Client: The target is a TRASH domain-containing protein from Verrucomicrobiota, possibly just one domain of it. Its sequence: MKNTLLIIAIALLLGCNSTNLTNAKAYPLKTCIVSDNDLNSMGKPVVIMHEGQQIKFCCKPCIKKFKKDPAKYLVKLEE

The starting binder is an antibody Fv: VH: QVQLVQSGAEVKKPGASVKVSCKASGYTFTVYYMHWVRQAPGQGLEWMGYIDGDDGDTEYNQKFKDRVTMTRDTSTSTVYMELSSLRSEDTAVYYCARRSLREDGLAYWGQGTLVTVSS VL: DVVMTQSPLSLPVTLGQPASISCRSSQSLDDYDGDSILHWFQQRPGQSPRRLIYKVSNRDSGVPDRFSGSGSGTDFTLKISRVEAEDVGVYYCSQSLFYPITFGGGTKVEIK

Modelled complex:
């Protein structure tokens, strides 16, 4: 039973647990993928999806830098 | 595996400059920040700033902003911290350090470089 | 800047007895995920600082289980359940949520 609509409806009825509602891999670092800063150092982290992987940034300018060469930064996930 | 190896001790006169090096190994140098922290004799730890190994962008503690310059050489995986207009109160052990990305916090430290400023 | 205040500054302890070190921050160290970005370092005489505990209560690899950390928000504690001779040194709390990264003034643990 892997109906996305059903999962969303259940989460709304149950007060929204912090479970993943997609099949995306969670972001494992406490720091921005680009800047090494703590994710909350500049307010709410920015989140994008990259090939099924959540990627988090401390700020918007880091997104452009990541998208120019994702493989460069993805090595940090293997630490 | 991560190793940070610093240059040797220095003795300087007031008004001079010092440049301390930190050679990194065991990780992809160009995608991490390197931090500098100093410790005066018998005193606590004081963060000086960081340099981005990728593009050389820096952030300095305001206390040192006018006197500190950090640079890096990607071909040798080495960062440098230069402190100018030295005073006797700049006598300290200077450390390079790197953050651990999964845990946060400065997990990897160089062995330290004693800089002595005396007339 | 986030001010980190440690107490006591000096802590003479009898071997085998417990030790407790307090750290307070001038503002909350809680991040958006609800973690407190507070760490503890040990500096033995003549050595570089060593991270003992990260994010309040997580021991680094190789750190004995007699070390434990607790707290949240602005009030944190490091405990050593049974002090050993090798525990002599200075202990620092530190926050790395905000720049500048700041440290407490240190607590010197020594055997009396």
């Amino acid at each position: 039973m892997k109906n996305t609509l059903l999962i969303i409806a259940i989460a709304l009825l149950l007060g929204c647990n912090s479970t993943n509602l997609t099949n995306a891999k969670a972001y494992p670092l406490k720091t921005c993928i680009v800047s090494d800063n703590d994710l909350n150092s500049m307010g709410k982290p920015v989140v994008i999806m990259h090939e099924g992987q959540q990627i988090k940034f401390c700020c918007k300018p880091c997104i452009k830098k990541f998208k120019k060469d994702p493989a460069k930064y993805l090595v940090k996930l293997e630490e | 595996q991560v190793q940070l190896v610093q240059s040797g001790a220095e003795v300087k006169k007031p008004g001079a400059s010092v440049k301390v090096s930190c050679k990194a190994s065991g990780y992809t140098f160009t995608v991490y920040y390197m931090h500098w922290v100093r410790q005066a004799p018998g005193q606590g730890l004081e963060w000086m700033g960081y340099i981005d190994g990728d593009d050389g962008d820096t952030e300095y503690n305001q206390k040192f902003k006018d006197r500190v310059t950090m640079t890096r050489d990607t071909s040798t995986s080495t960062v440098y911290m230069e402190l100018s207009s030295l005073r006797s109160e700049d006598t300290a052990v200077y450390y390079c350090a790197r953050r651990s990305l999964r845990e946060d916090g400065l997990a990897y430290w160089g062995q330290g470089t004693l800089v002595t400023v005396s007339s | 800047d986030v001010v980190m205040t440690q107490s006591p500054l000096s802590l003479p302890v009898t071997l085998g007895q417990p030790a407790s070190i307090s750290c307070r921050s001038s503002q909350s160290l809680d991040d958006y995920d609800g973690d407190s970005i507070l760490h503890w370092f040990q500096q033995r005489p003549g050595q570089s600082p060593r991270r003992l505990i990260y994010k309040v209560s997580n021991r680094d690899s190789g750190v004995p289980d007699r070390f434990s950390g607790s707290g949240s928000g602005t009030d944190f504690t490091l405990k050593i359940s049974r002090v050993e001779a090798e525990d002599v040194g200075v202990y620092y709390c530190s926050q790395s949520l905000f720049y500048p990264i700041t440290f407490g003034g240190g607590t010197k643990v020594e055997i009396k």

Where does it sit?

Consultant: Mostly on loops, including P28 to T31 and S35 to D38, plus N40 and the terminal E79, with K65, K72 and K76 on helices. Heavy- and light-chain residues take the prefixes H: and L:, numbered sequentially along each chain, and target residues take none. All structures and binding outcomes here come from computation, not measurement. Each variant is compared with the template, the best design so far.

Client: What does L to R at position H:101 do?

Consultant: It is computed to be strongly unfavorable. In CDR-H3, H:L101 nestles among L29, T31, D36 and K76, its backbone hydrogen-bonding to K30 and T31. Arginine yields no reliable complex, perhaps because it is too long and positive beside K76.

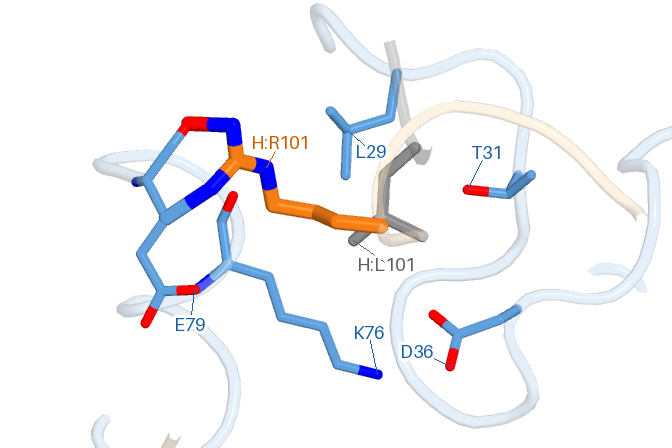
L to R at H:101 near L29, T31, D36 and K76, with the old side chain gray, the new one orange and target residues blue. The close-ups each come from a single predicted structure, whose polar contacts are dashed; some don't hold up in repeat predictions, and the text doesn't count them.

Client: And Y to H at position H:32?

Consultant: That is a better predicted binder and becomes the template. In CDR-H1, histidine keeps tyrosine's hydrogen bond and contact with E79 but leaves K76, while H:R98 loses its salt bridge to E79. These contacts don't explain the gain.

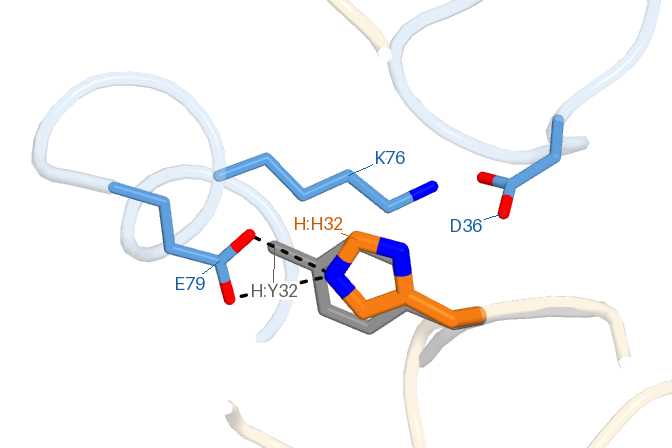
Y to H at H:32, beside K76 and E79.

Client: Suppose we combine D to Y at H:54, D to Q at H:55 and D to L at L:31.

Consultant: Predicted binding is far poorer, with no dependable placement. These aspartates pair with K72, K65 and K30, respectively. Losing charge complementarity is a likely cause, though no single mutation can be blamed.

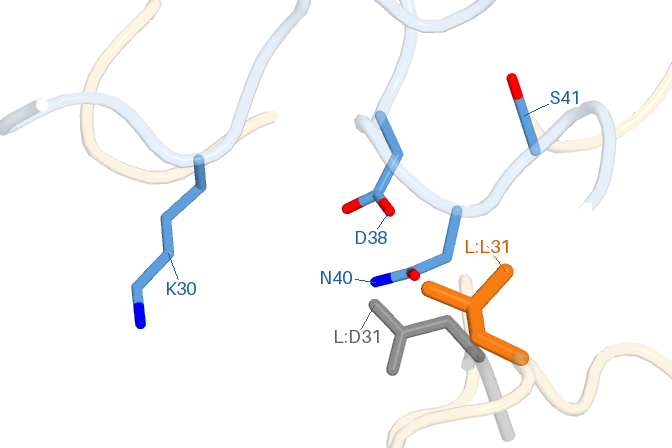
D to L at L:31, with K30, D38 and N40.

Client: How about V to A at H:31, Y to H at H:50 and L to S at L:97?

Consultant: The set is computed to be unfavorable. H:A31 retains valine's backbone hydrogen bond to K76 but no longer reaches K72 or V75. H:H50 only brushes N37, where tyrosine has no lasting contact, and L:S97 merely grazes D38 and S41, which leucine rests against. The smaller side chains probably cover too little surface.

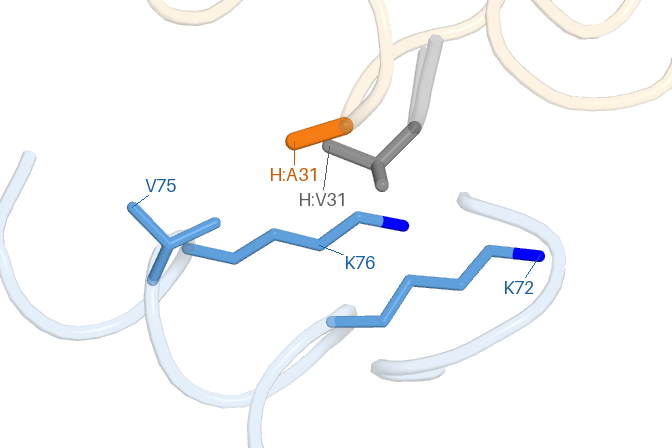
V to A at H:31, facing K72, V75 and K76.

Client: What of Y to I at H:27, H to F at H:32 and L to S at L:97?

Consultant: This variant is a much poorer predicted binder, without a credible docked structure. H:Y27 hardly meets E79, but phenylalanine cannot make the hydrogen bond H:H32 gives it, and serine again shortens L:97. Their effects can't be separated.

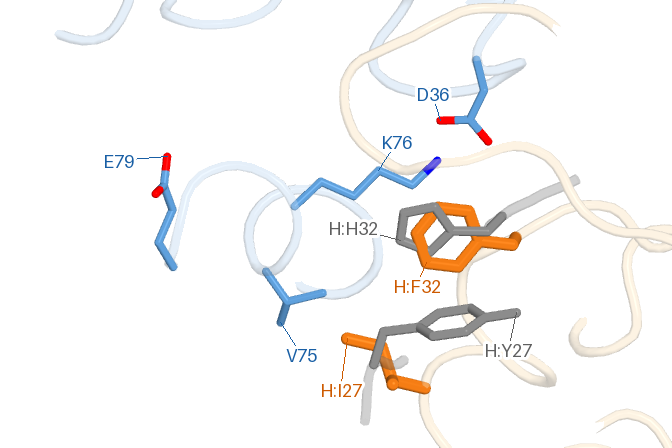
H to F at H:32 and Y to I at H:27, near K76 and E79.

Client: And L to F at position H:101?

Consultant: It is computed to be highly unfavorable, and the complex is again unresolved. The space leucine fills between L29, T31 and K76 may be too tight for a rigid ring.

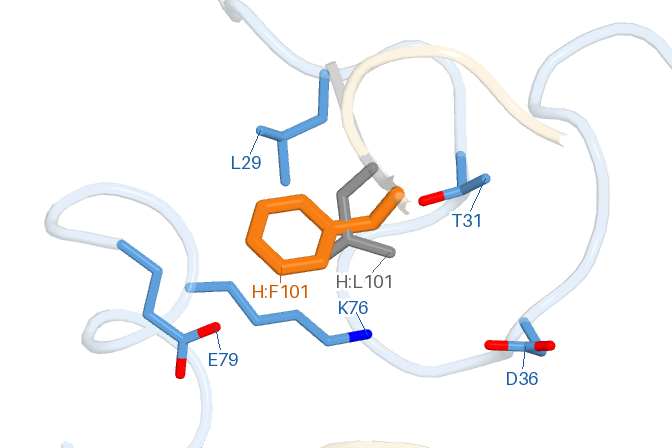
L to F at H:101, among L29, T31 and K76.

Client: What happens with D to Y at position L:35?

Consultant: It makes a poorer predicted binder. This CDR-L1 aspartate forms a salt bridge with K30, whereas tyrosine finds no stable partner, and a backbone hydrogen bond from H:L101 to T31 also goes. Negative charge here appears to help secure that target loop.

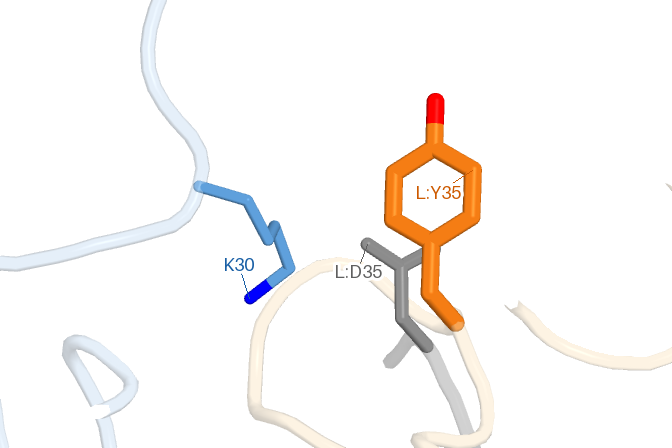
D to Y at L:35, opposite K30.

Client: Take V to Q at H:31, H to K at H:32 and Y to R at H:33 together.

Consultant: They are computed to be very unfavorable, leaving no trustworthy pose. The template's residues span K72, V75, K76, E79, S35 and D36. Long, partly cationic replacements may fit badly near those lysines, despite the nearby acids.

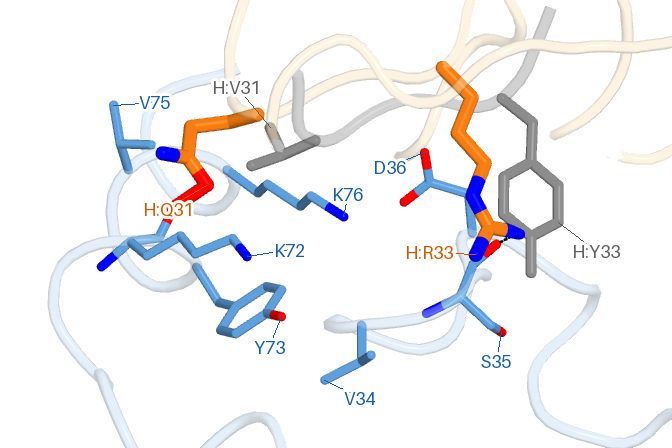
V to Q at H:31 and Y to R at H:33, with S35, D36, K72 and K76.

Client: What about L to Q at position H:101?

Consultant: This mutation is computed to be favorable and joins H:H32 in the template. Glutamine preserves leucine's contacts with L29 and K76 and the backbone bond to K30, while its side chain hydrogen-bonds to T31 and D36. Given arginine and phenylalanine, I infer a snug, partly polar pocket that suits a neutral, moderately sized residue.

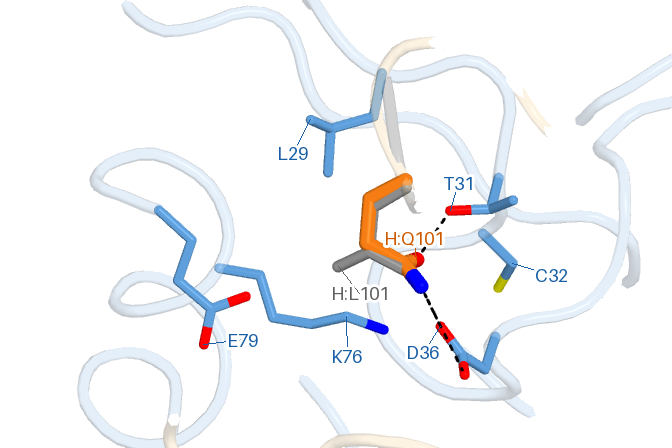
L to Q at H:101, with L29, T31, D36 and K76.

Client: How do Y to R at H:33, D to V at L:33 and D to N at L:35 fare?

Consultant: They give a far poorer predicted binder. H:R33 gains a salt bridge to D36 and a hydrogen bond to N37, but lacks tyrosine's bonds to S35 and D36. Both light-chain salt bridges to K30 vanish, with L:V33 meeting N40 instead, and H:Q101 stops bonding to D36. The losses apparently outweigh the new pairing.

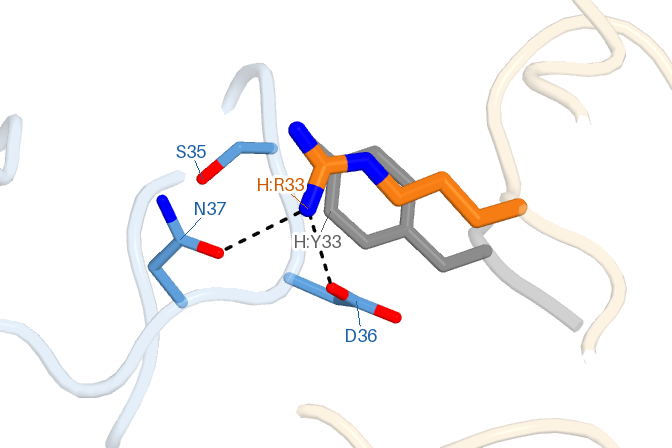
Y to R at H:33, alongside S35, D36 and N37.

Client: And Y to D at position L:99?

Consultant: Its computed effect is unfavorable. In CDR-L3, tyrosine lies against N37 and hydrogen-bonds to it, while aspartate makes no sustained contact. A negative charge may be unwelcome so near D36 and D38.

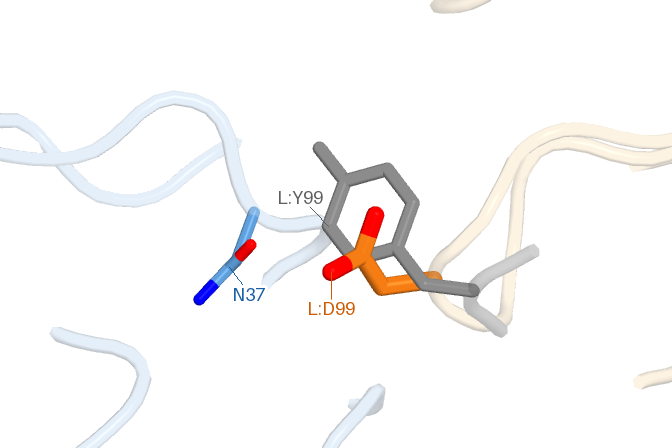
Y to D at L:99, next to N37.

Client: Consider D to G at H:52, D to E at L:31 and L to F at L:97.

Consultant: The result is a much poorer predicted binder. Glycine loses only a faint contact with K65. L:E31 keeps the K30 salt bridge and hydrogen-bonds to N40, but approaches the like-charged D38, and L:F97 adds S41 to leucine's D38 and N40. Elsewhere, H:Y33 loses its bonds to S35 and D36 as H:R99 pairs with D36. The interface seems to shift, with no clear culprit.

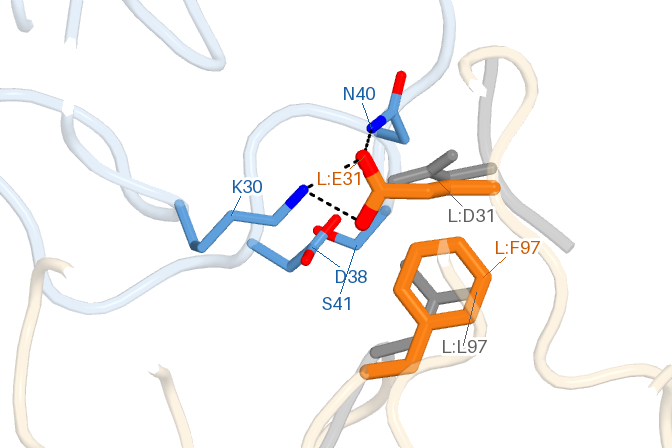
D to E at L:31 and L to F at L:97, around K30, D38, N40 and S41.

Client: What does L to K at position L:97 give?

Consultant: It is computed to be strongly unfavorable. Lysine forms no salt bridge with D38, abandoning it and N40 for S41. Meanwhile L:D31, L:D33 and L:D35 all lose their pairing with K30. Leucine may help seat the light chain so those charges line up.

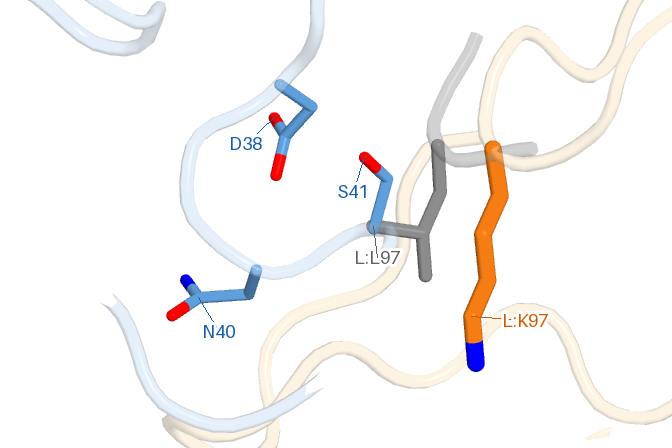
L to K at L:97, with D38, N40 and S41.

Client: And H to N at position H:32?

Consultant: That variant is a far poorer predicted binder. Asparagine still hydrogen-bonds to E79 but lacks the ring's close contact. Although H:R98 regains E79, hydrogen bonds from H:Y33 to D36, H:D54 to Y73 and H:Q101 to T31 disappear. Bonding to E79 seems insufficient without a ring.

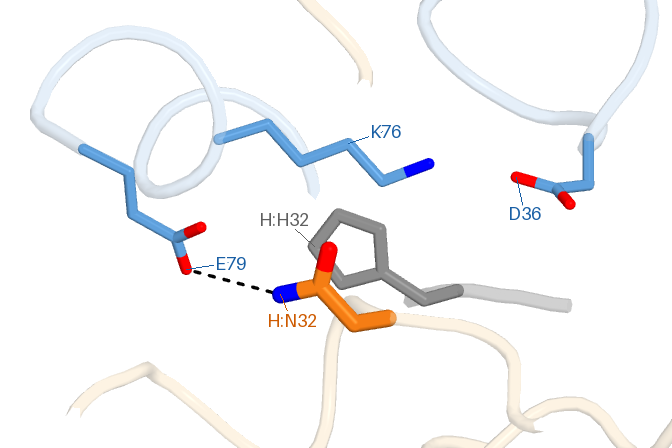
H to N at H:32, near K76 and E79.

Client: What about H to Y at H:32, D to E at H:52 and Y to N at L:99?

Consultant: The combination is computed to be favorable and becomes the template. The restored H:Y32 touches K76 and still bonds to E79. Where aspartate only skims K65, the longer H:E52 forms salt bridges with K65 and K72, and H:D55 also gains K72. Neutral L:N99 keeps the hydrogen bond to N37, now joined by H:Y50, although H:Q101 loses its bond to D36. Better lysine pairing is a plausible explanation, but no mutation is isolated.

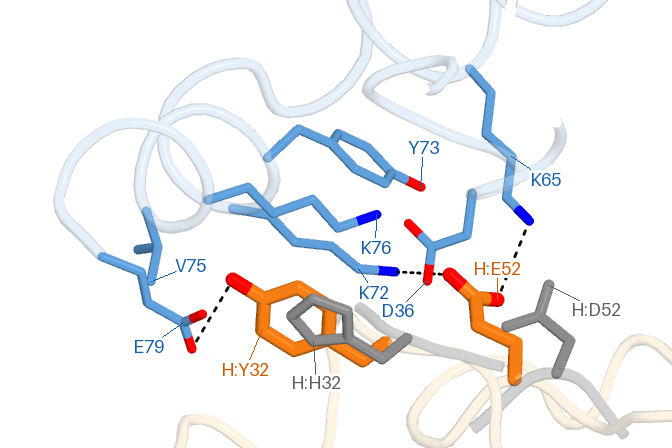
H to Y at H:32 and D to E at H:52, with K65, K72, K76 and E79.

Client: Which design is best overall?

Consultant: That one, a far better predicted binder than the start, with a confidently modelled interface. It differs by D to E at H:52, L to Q at H:101 and Y to N at L:99. Its sequence: VH: QVQLVQSGAEVKKPGASVKVSCKASGYTFTVYYMHWVRQAPGQGLEWMGYIEGDDGDTEYNQKFKDRVTMTRDTSTSTVYMELSSLRSEDTAVYYCARRSQREDGLAYWGQGTLVTVSS VL: DVVMTQSPLSLPVTLGQPASISCRSSQSLDDYDGDSILHWFQQRPGQSPRRLIYKVSNRDSGVPDRFSGSGSGTDFTLKISRVEAEDVGVYYCSQSLFNPITFGGGTKVEIK

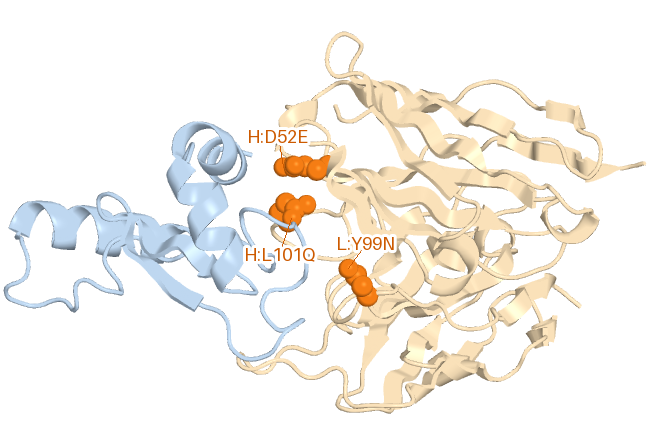
The whole final complex, with the target pale blue, the binder pale orange and side chains that differ from the start as orange spheres.

Client: So what does this target want?

Consultant: The predictions favor acidic side chains facing its lysines: H:52, H:54 and H:55 toward K65 and K72, and CDR-L1 aspartates, notably L:35, toward K30. At the center they favor glutamine at H:101, which fits against L29 and bonds to T31. H:32 does best with a hydrogen-bonding ring, histidine or tyrosine, for E79, and L:99 with a neutral polar residue for N37. The best design also retains H:V31, H:Y33 and L:L97 for close surface contact, though the first two are only changed in combinations.

The predictions argue against arginine or phenylalanine at H:101, asparagine at H:32, lysine at L:97, aspartate at L:99, and stripping the acids that meet the target's lysines.